Fitting a minibinder to the acetyltransferase WcaF

How does a small protein cover an oily surface while also satisfying the charges and hydrogen-bonding groups at its edge? That was the problem posed by this site on WcaF, a colanic acid biosynthesis acetyltransferase from Bacteroidaceae. Its helices presented leucine, isoleucine, methionine and phenylalanine, with basic side chains and a polar loop close by.

The target sequence: MKVDLKQGAKIHYHSKGMMVKRILWMIVKITLFRFSFRTWFGYRCFLLRLFGAKIGKGVRIYSNTDIVFPWNLEIGDHTIIAGDTLIYTWGYIKIGSDVNISHKVQICAASHDYTDPLFRVIFNPVVIEDQVWICTQAFVGPGVVVKEGALLGACCVLMKDAEAWTIYAGNPARKVNERILVKKSKI

The starting binder, a helical protein of 92 residues: MIKKVLKEIIKEMKKFMKKGLIKILEKELDFIDMDKEELEDVLEEMKELFSNTDPDDDESSEKTFEKVMLGDISENPAAKKEYSKILKALED

Co-folded model of the target and the binder:
């Protein structure tokens, strides 16, 4: 038995109506969204909401962020998603409030079954809780819950849940410290 | 802001269909669950859907966008009403 990618590519996960919606979003993403001025955060959030995303107040998303399906996305208040990021919403992705997602992060709510000769897609939702910081080029795998206040270090590969207020690093990701916020007298 | 943005969306879609910029879409789509023949089929359905849409007529643009977003339940009165509430909330 061998992998047959040609036959696998004929598997349809969405109706034709859904594919029309996907193409319409694709066109908007590569035009209106991508070429909006850098500081037009409200406009980009409006476009995402128009396509079914649930987005809180004060969210800042850069114009070159790649959100695959906005109707599978939820983002809480004040969250920042930096540029060159991939929000792979084949599965549902819920992102909380006051989350910082740095440049070139990938959040992936789907994978493929490596035992399946047809290479079928597996949809596994991802949850990023409040106060999380995901540093540059980190990867968050399908089905993972990143608990409140966790910090994922640069280039970290997280394939299992991260504990609250805990710092993870490496590939595979492992706990390296507790995250402890310190009150500073100057704002 | 909704009426203006929907007008722009319809204009961009009609521009893509008129110019036949299928290769741009293939670059973005061709490795998941839609090959070239399937893309062409979907584009033909989109052409039919958008052929009667006047981007300078707010009602025309809104009805077309509603059909796309609601898909299979686009004829359901309750779904239309709920979607209208969502759109009105975005205006504020």

Every structure and every effect on binding described here was computed, and none was measured. At each step a script made substitutions in the best binder so far, which we call the reference, and the variant was compared with it.

Step 1. Glu38Thr + Val68Glu was predicted to be severely damaging. The variant could not be placed reliably on the target. In the reference, binder Glu38 had hydrogen-bonded to target His12, and binder Val68 had rested against target Val20, Lys21 and Leu24. Threonine may have been too short to reach the histidine, and a carboxylate is costly to bury among hydrocarbons, but the two effects could not be separated.

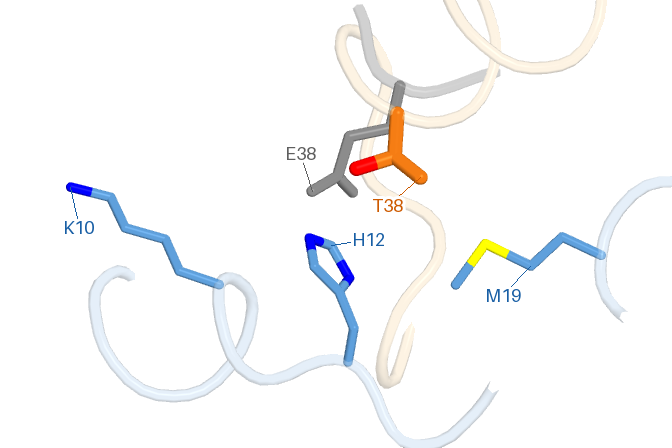
Glu38Thr beside target Lys10, His12 and Met19, with the old side chain in gray, the new one in orange and target residues in blue. Here and below, any dashes link polar atoms that lie close in one sampled model; the description keeps to bonds found in a majority of the models.

Step 2. With Ile9Thr + Glu38Ala + Phe65Leu, predicted affinity was lower. In the binder's first helix, Thr9 kept target Leu24 and Val28 but lost Phe51. Binder Ala38 only grazed target His12. In the fourth helix, Leu65 merely brushed target Leu24, where phenylalanine had covered Leu24, Leu50 and Phe51. Each side chain had shrunk, and new backbone hydrogen bonds elsewhere apparently did not compensate.

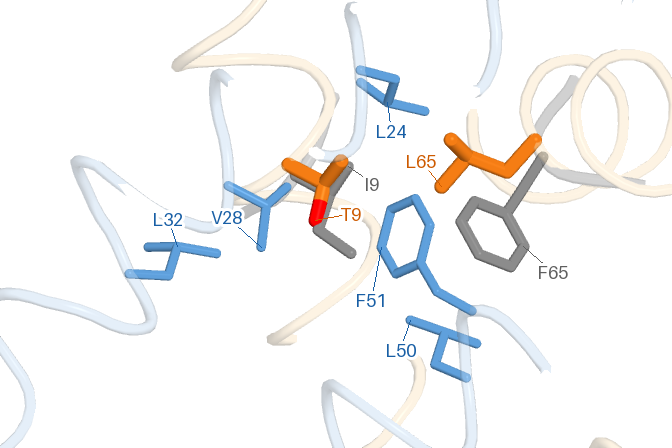
Ile9Thr and Phe65Leu among target Leu24, Val28, Leu32, Leu50 and Phe51.

Step 3. Val5Tyr was expected to reduce affinity. The tyrosine, in the first helix, retained valine's contact with target Phe46 and added Tyr43. However, binder Met1 came away from target Phe46, and binder Glu8 from target Leu32. The larger ring may have won its extra contact by displacing its neighbours.

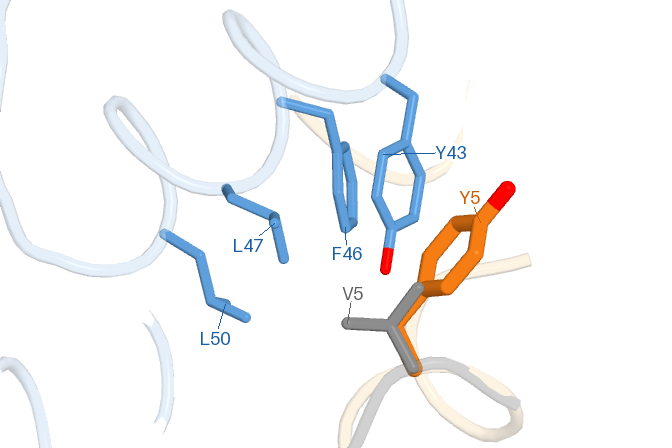
Val5Tyr with target Tyr43, Phe46, Leu47 and Leu50.

Step 4. With Phe65Leu alone, the binder was predicted to bind more weakly. Leucine held on to target Leu50 but gave up Leu24 and Phe51, a loss that new packing by binder Val5 and Met46 did not appear to offset. Being hydrophobic was evidently not enough: the breadth of the ring probably let it span two target helices.

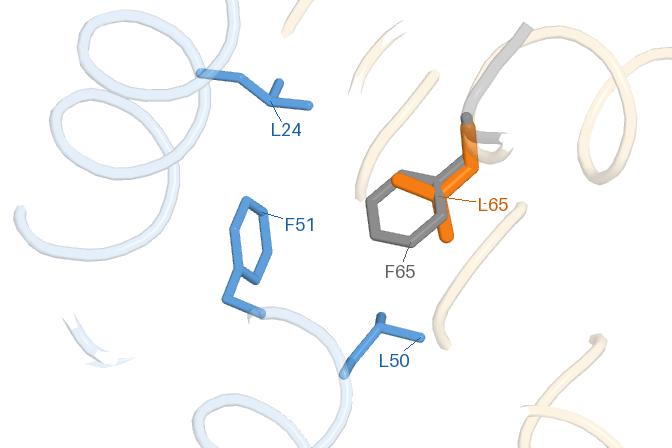
Phe65Leu facing target Leu24, Leu50 and Phe51.

Step 5. Met1Gln + Val68Ala was predicted to be tolerated, with no gain to carry forward. At the binder's tip, glutamine lost methionine's contacts with target Tyr43 and Phe46, while Ala68 only skimmed the patch that valine had covered. Neither original side chain seemed essential. Looking back, this suggested that step 1 had suffered from the added charge or the change at position 38, more than from losing valine.

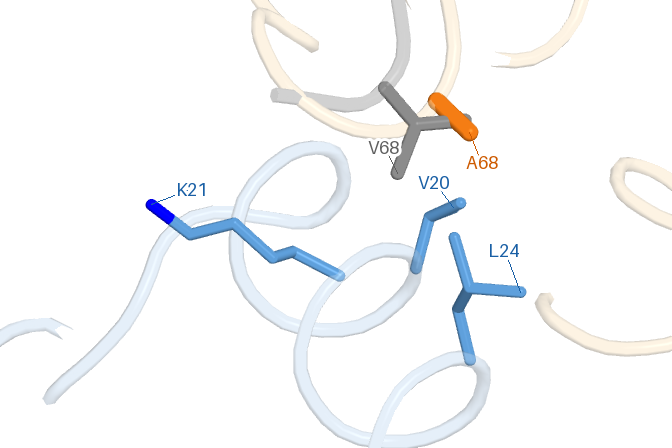
Val68Ala near target Val20, Lys21 and Leu24.

Step 6. Predicted affinity was far lower for Asp33Gln + Asp41Gln + Phe65Gln. No trustworthy binding arrangement emerged. Binder Asp33, in a loop, had formed a salt bridge with target Arg22, whereas Asp41 had scarcely met target Lys16. Neutral glutamine could replace neither that salt bridge nor the ring of binder Phe65, so either loss, or both, may have been responsible.

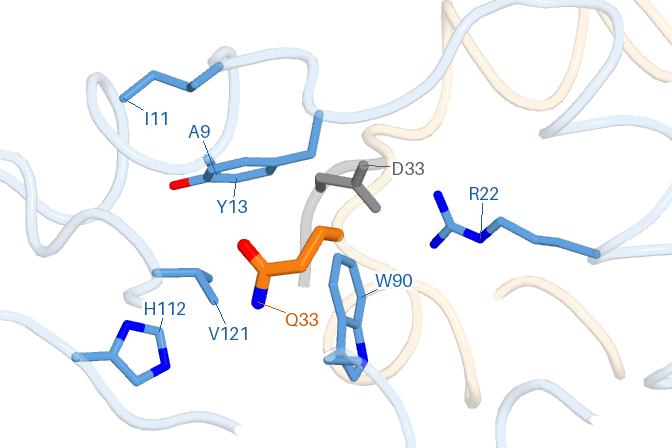
Asp33Gln with surrounding target residues, including Tyr13, Arg22 and Trp90.

Step 7. Leu29Val + Met69Gln was expected to reduce affinity sharply. Binder Val29 preserved leucine's contacts with target Ile23 and Met26. In the fourth helix, Gln69 made a backbone hydrogen bond to target Lys21 but lost methionine's packing against Lys21 and Phe51, and neighbouring binder Phe65 let go of target Leu50 and Phe51. A polar amide may have unsettled this oily cluster, although it was not tested alone.

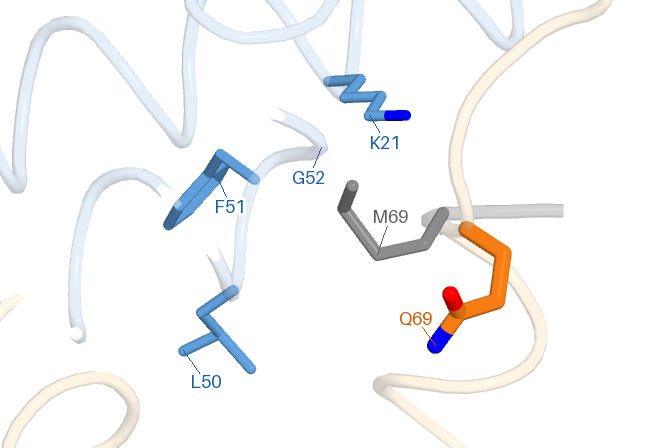
Met69Gln beside target Lys21, Leu50, Phe51 and Gly52.

Step 8. Ile73Val was predicted to be advantageous, and the variant became the reference. Neither side chain at this binder loop position made lasting contact with the target, so the contacts did not explain the gain.

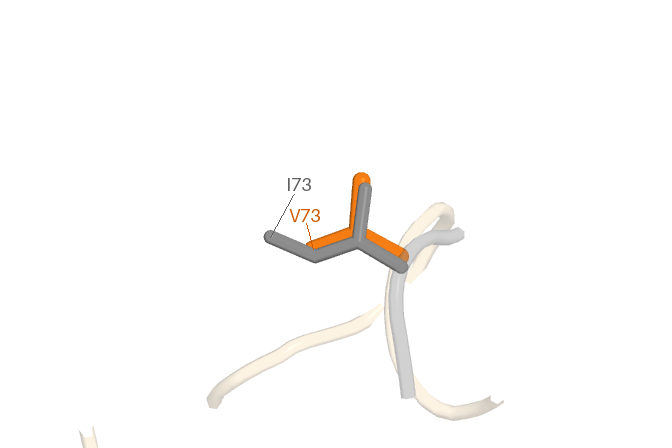
Ile73Val, with no target residue near enough to be drawn.

Step 9. Glu26Leu left predicted affinity about the same, and the reference stood. In the binder's second helix, leucine reached target Ile23, which glutamate had not. Binder Ile22 also gained packing, but binder Leu25 lost target Ile23 and binder Asp33 lost target Trp90. Contacts seemed to have been traded with little net benefit.

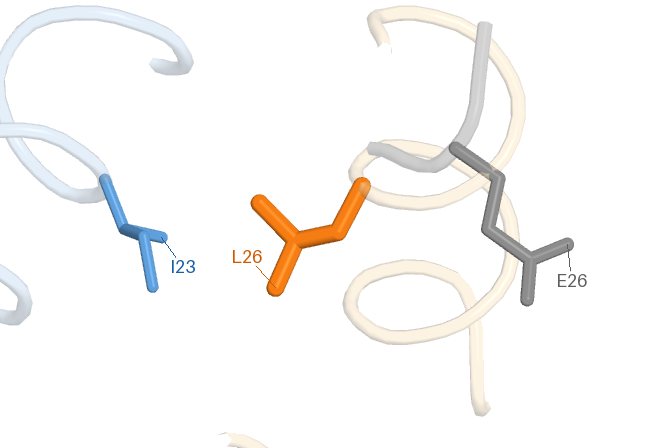
Glu26Leu next to target Ile23.

Step 10. Glu8Met was predicted to be tolerated, but was not adopted. Both side chains lay against target Leu32 from the binder's first helix. Glutamate's methylene groups may already have supplied what this contact required, leaving little for a more hydrophobic residue to add.

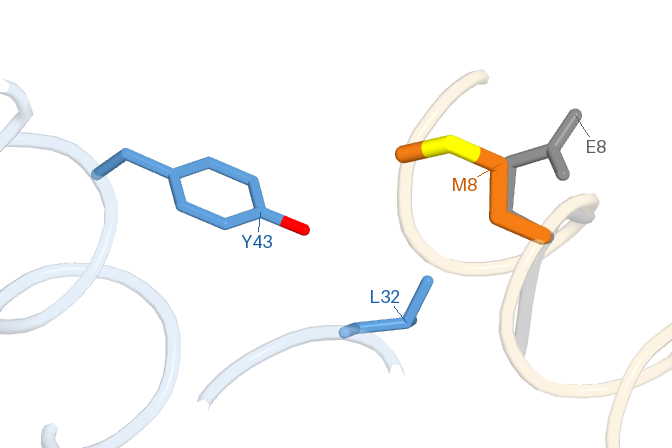
Glu8Met with target Leu32 and Tyr43.

Step 11. For Glu12Lys, no real change in affinity was expected, so glutamate stayed. One turn further along the same helix, lysine leaned on target Thr31 just as glutamate had. Since reversing the charge mattered so little, the contact probably used the aliphatic part of the side chain.

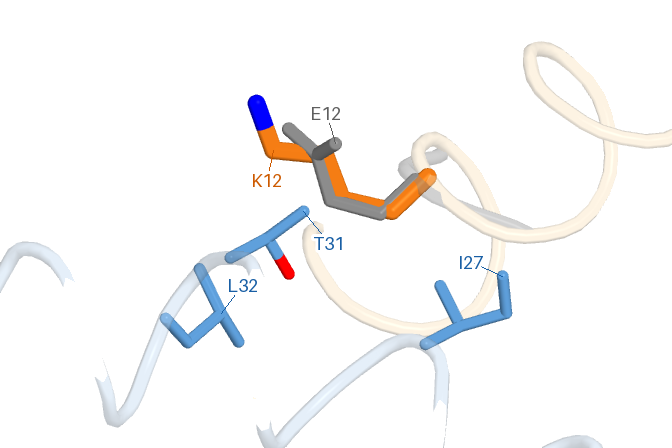
Glu12Lys near target Ile27, Thr31 and Leu32.

Step 12. The Leu6Trp + Asp41Ser + Val42Phe variant was predicted to bind much more weakly. Binder Trp6 met target Leu24 instead of Leu50, and Ser41 lost a faint contact with target Lys16. In the third helix, Phe42 spread beyond target Met19 to Lys16, Val20 and Ile23. Meanwhile binder Asp33 gained hydrogen bonds to the target loop but lost its salt bridge with Arg22. The bulky rings may have shifted the fit, though no single substitution could be blamed.

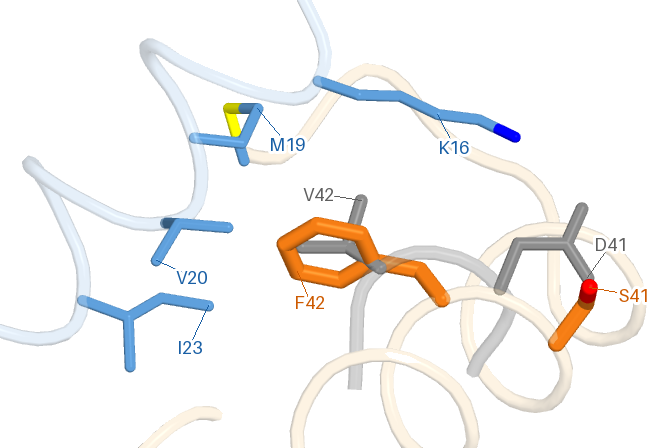
Val42Phe and Asp41Ser alongside target Lys16, Met19, Val20 and Ile23.

Step 13. Asp41Glu + Asp92Asn was predicted to be neutral and was set aside. The longer Glu41 turned a glancing contact with target Lys16 into a salt bridge, while the binder's last residue stayed clear of the target. Exposed ion pairs often yield little because water competes for both partners, which may have applied here.

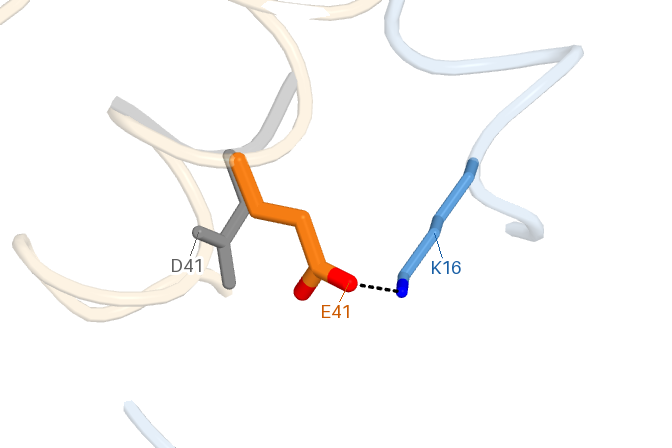
Asp41Glu and target Lys16.

Step 14. A large drop in affinity was predicted for Glu45Arg + Asp72Gln. The binder's position on the target became uncertain. Binder Glu45 had just brushed target Lys16, and binder Asp72, in a loop, had hydrogen-bonded to target Ser15. Arginine might have repelled the lysine, and glutamine might have disrupted the hydrogen bond, but their shares remained unknown.

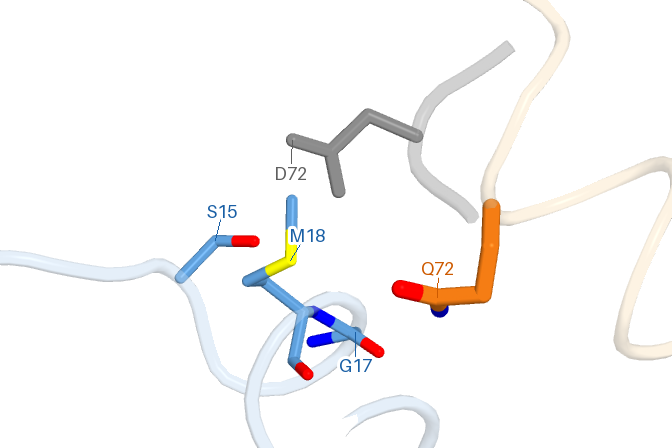
Asp72Gln overlaid on the reference pose, near target Ser15, Gly17 and Met18.

Step 15. Asp33Glu + Met34Tyr + Tyr83Phe was expected to enhance affinity, and all of it passed into the new reference. Binder Glu33 kept the salt bridge with target Arg22 and exchanged packing on Trp90 for a backbone hydrogen bond to His12. Binder Tyr34 retained methionine's contact with target Met19, added His12, and hydrogen-bonded to the backbone of His14. Phe83, like the tyrosine before it, had no lasting target contact. A closer match between the two loops was a plausible explanation, although no substitution was isolated.

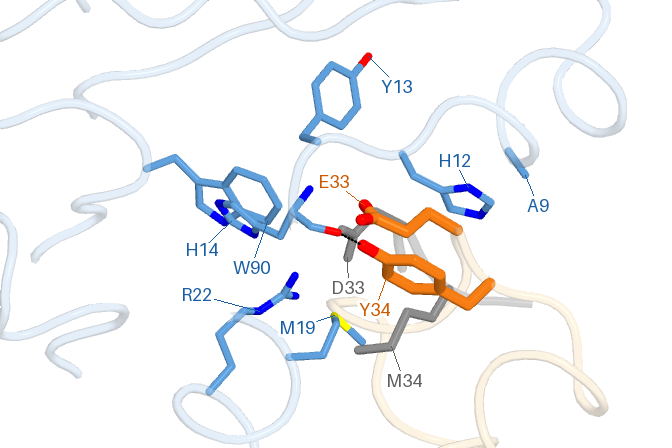
Asp33Glu and Met34Tyr with target residues including His12, His14, Met19, Arg22 and Trp90.

Step 16. With Ile2Leu + Val42Ile, predicted affinity was higher, and this pair too was carried forward. Binder Leu2 lay on target Phe46 as isoleucine had, while Ile42 kept target Met19 and added Lys16. Elsewhere, binder Asp30 gained hydrogen bonds to target Tyr88 and Trp90, though binder Met13 and Phe31 lost some packing. Small changes in shape may have improved the seating, but the credit could not be divided.

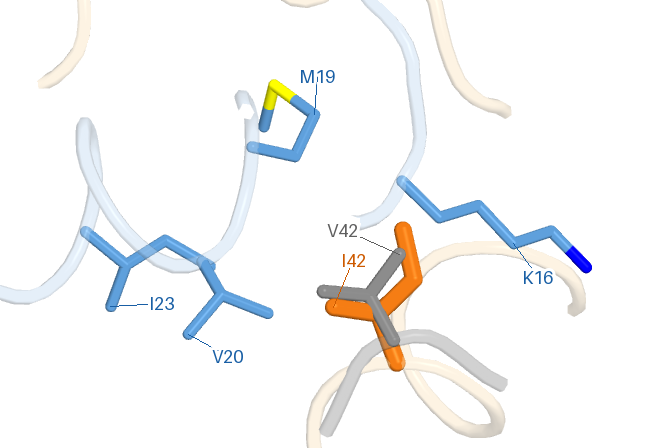
Val42Ile against target Lys16, Met19, Val20 and Ile23.

Step 17. Glu82Lys was predicted to be tolerated, leaving the reference unchanged. Neither residue engaged the target from this position in the fifth helix, which probably explained why the charge made little difference.

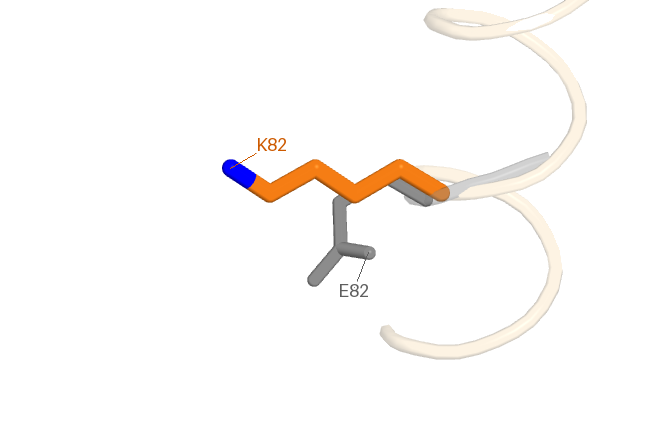
Glu82Lys, with no target residue within drawing range.

Step 18. Ile32Trp + Glu33Phe + Phe65Met was predicted to be damaging. Binder position 32 stayed off the target before and after. Phe33 lost glutamate's salt bridge with target Arg22 and its hydrogen bonds to His12, Tyr13 and His14. Binder Met65 kept target Leu24 and Leu50 but missed Phe51. Both the polar network and the oily cluster were thinned, and either could have contributed.

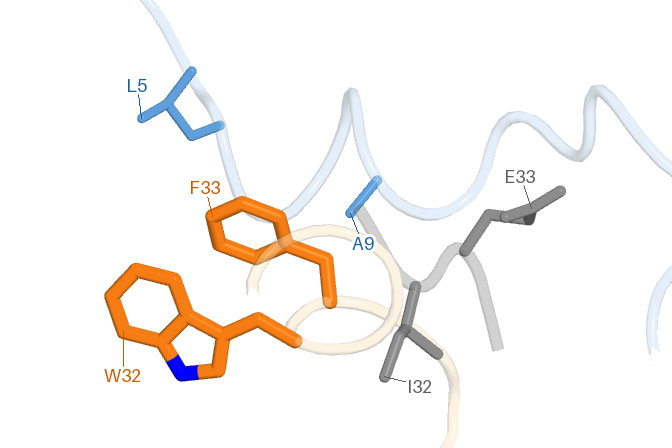
Glu33Phe and Ile32Trp near target Leu5 and Ala9, with the reference binder overlaid on the variant's pose.

The best design was therefore the reference from step 16, carrying Ile2Leu + Asp33Glu + Met34Tyr + Val42Ile + Ile73Val + Tyr83Phe. It was predicted to bind far more tightly than the starting binder, and its interface was modelled with confidence.

The final sequence: MLKKVLKEIIKEMKKFMKKGLIKILEKELDFIEYDKEELEDILEEMKELFSNTDPDDDESSEKTFEKVMLGDVSENPAAKKEFSKILKALED

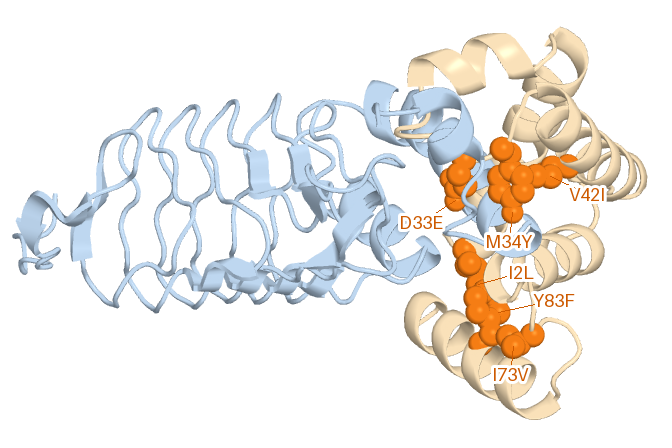
The whole final complex, with the target in pale blue, the binder in pale orange and the substituted side chains as orange spheres.

So what did this target want? On its helices, the predictions favored well-fitted nonpolar side chains. Binder Ile9, Phe65 and Met69 converged on target Phe51, with Met13 and Phe16 covering target Ile27, and Leu2, Val5 and Leu6 covering target Phe46 and Leu50. The evidence was clearest for phenylalanine at 65, since every variant without it fared worse, including the lone change to leucine.

At the polar edge, the predictions favored an acid at binder position 33 to pair with target Arg22. The best combination had glutamate there and tyrosine at 34 bonding to the target loop, with isoleucine at 42 on target Lys16 and Met19. Binder Asp30 reached target Tyr88 and Trp90, and Asp72 met target Ser15.

The predictions argued against tyrosine at binder position 5. Less directly, because these came in combinations, they discouraged large rings at 6 and 42, glutamate at 68, glutamine at 69, and arginine at 45 with glutamine at 72. Positions 8, 12, 26 and 82 were permissive, and an added contact was no guarantee of higher predicted affinity.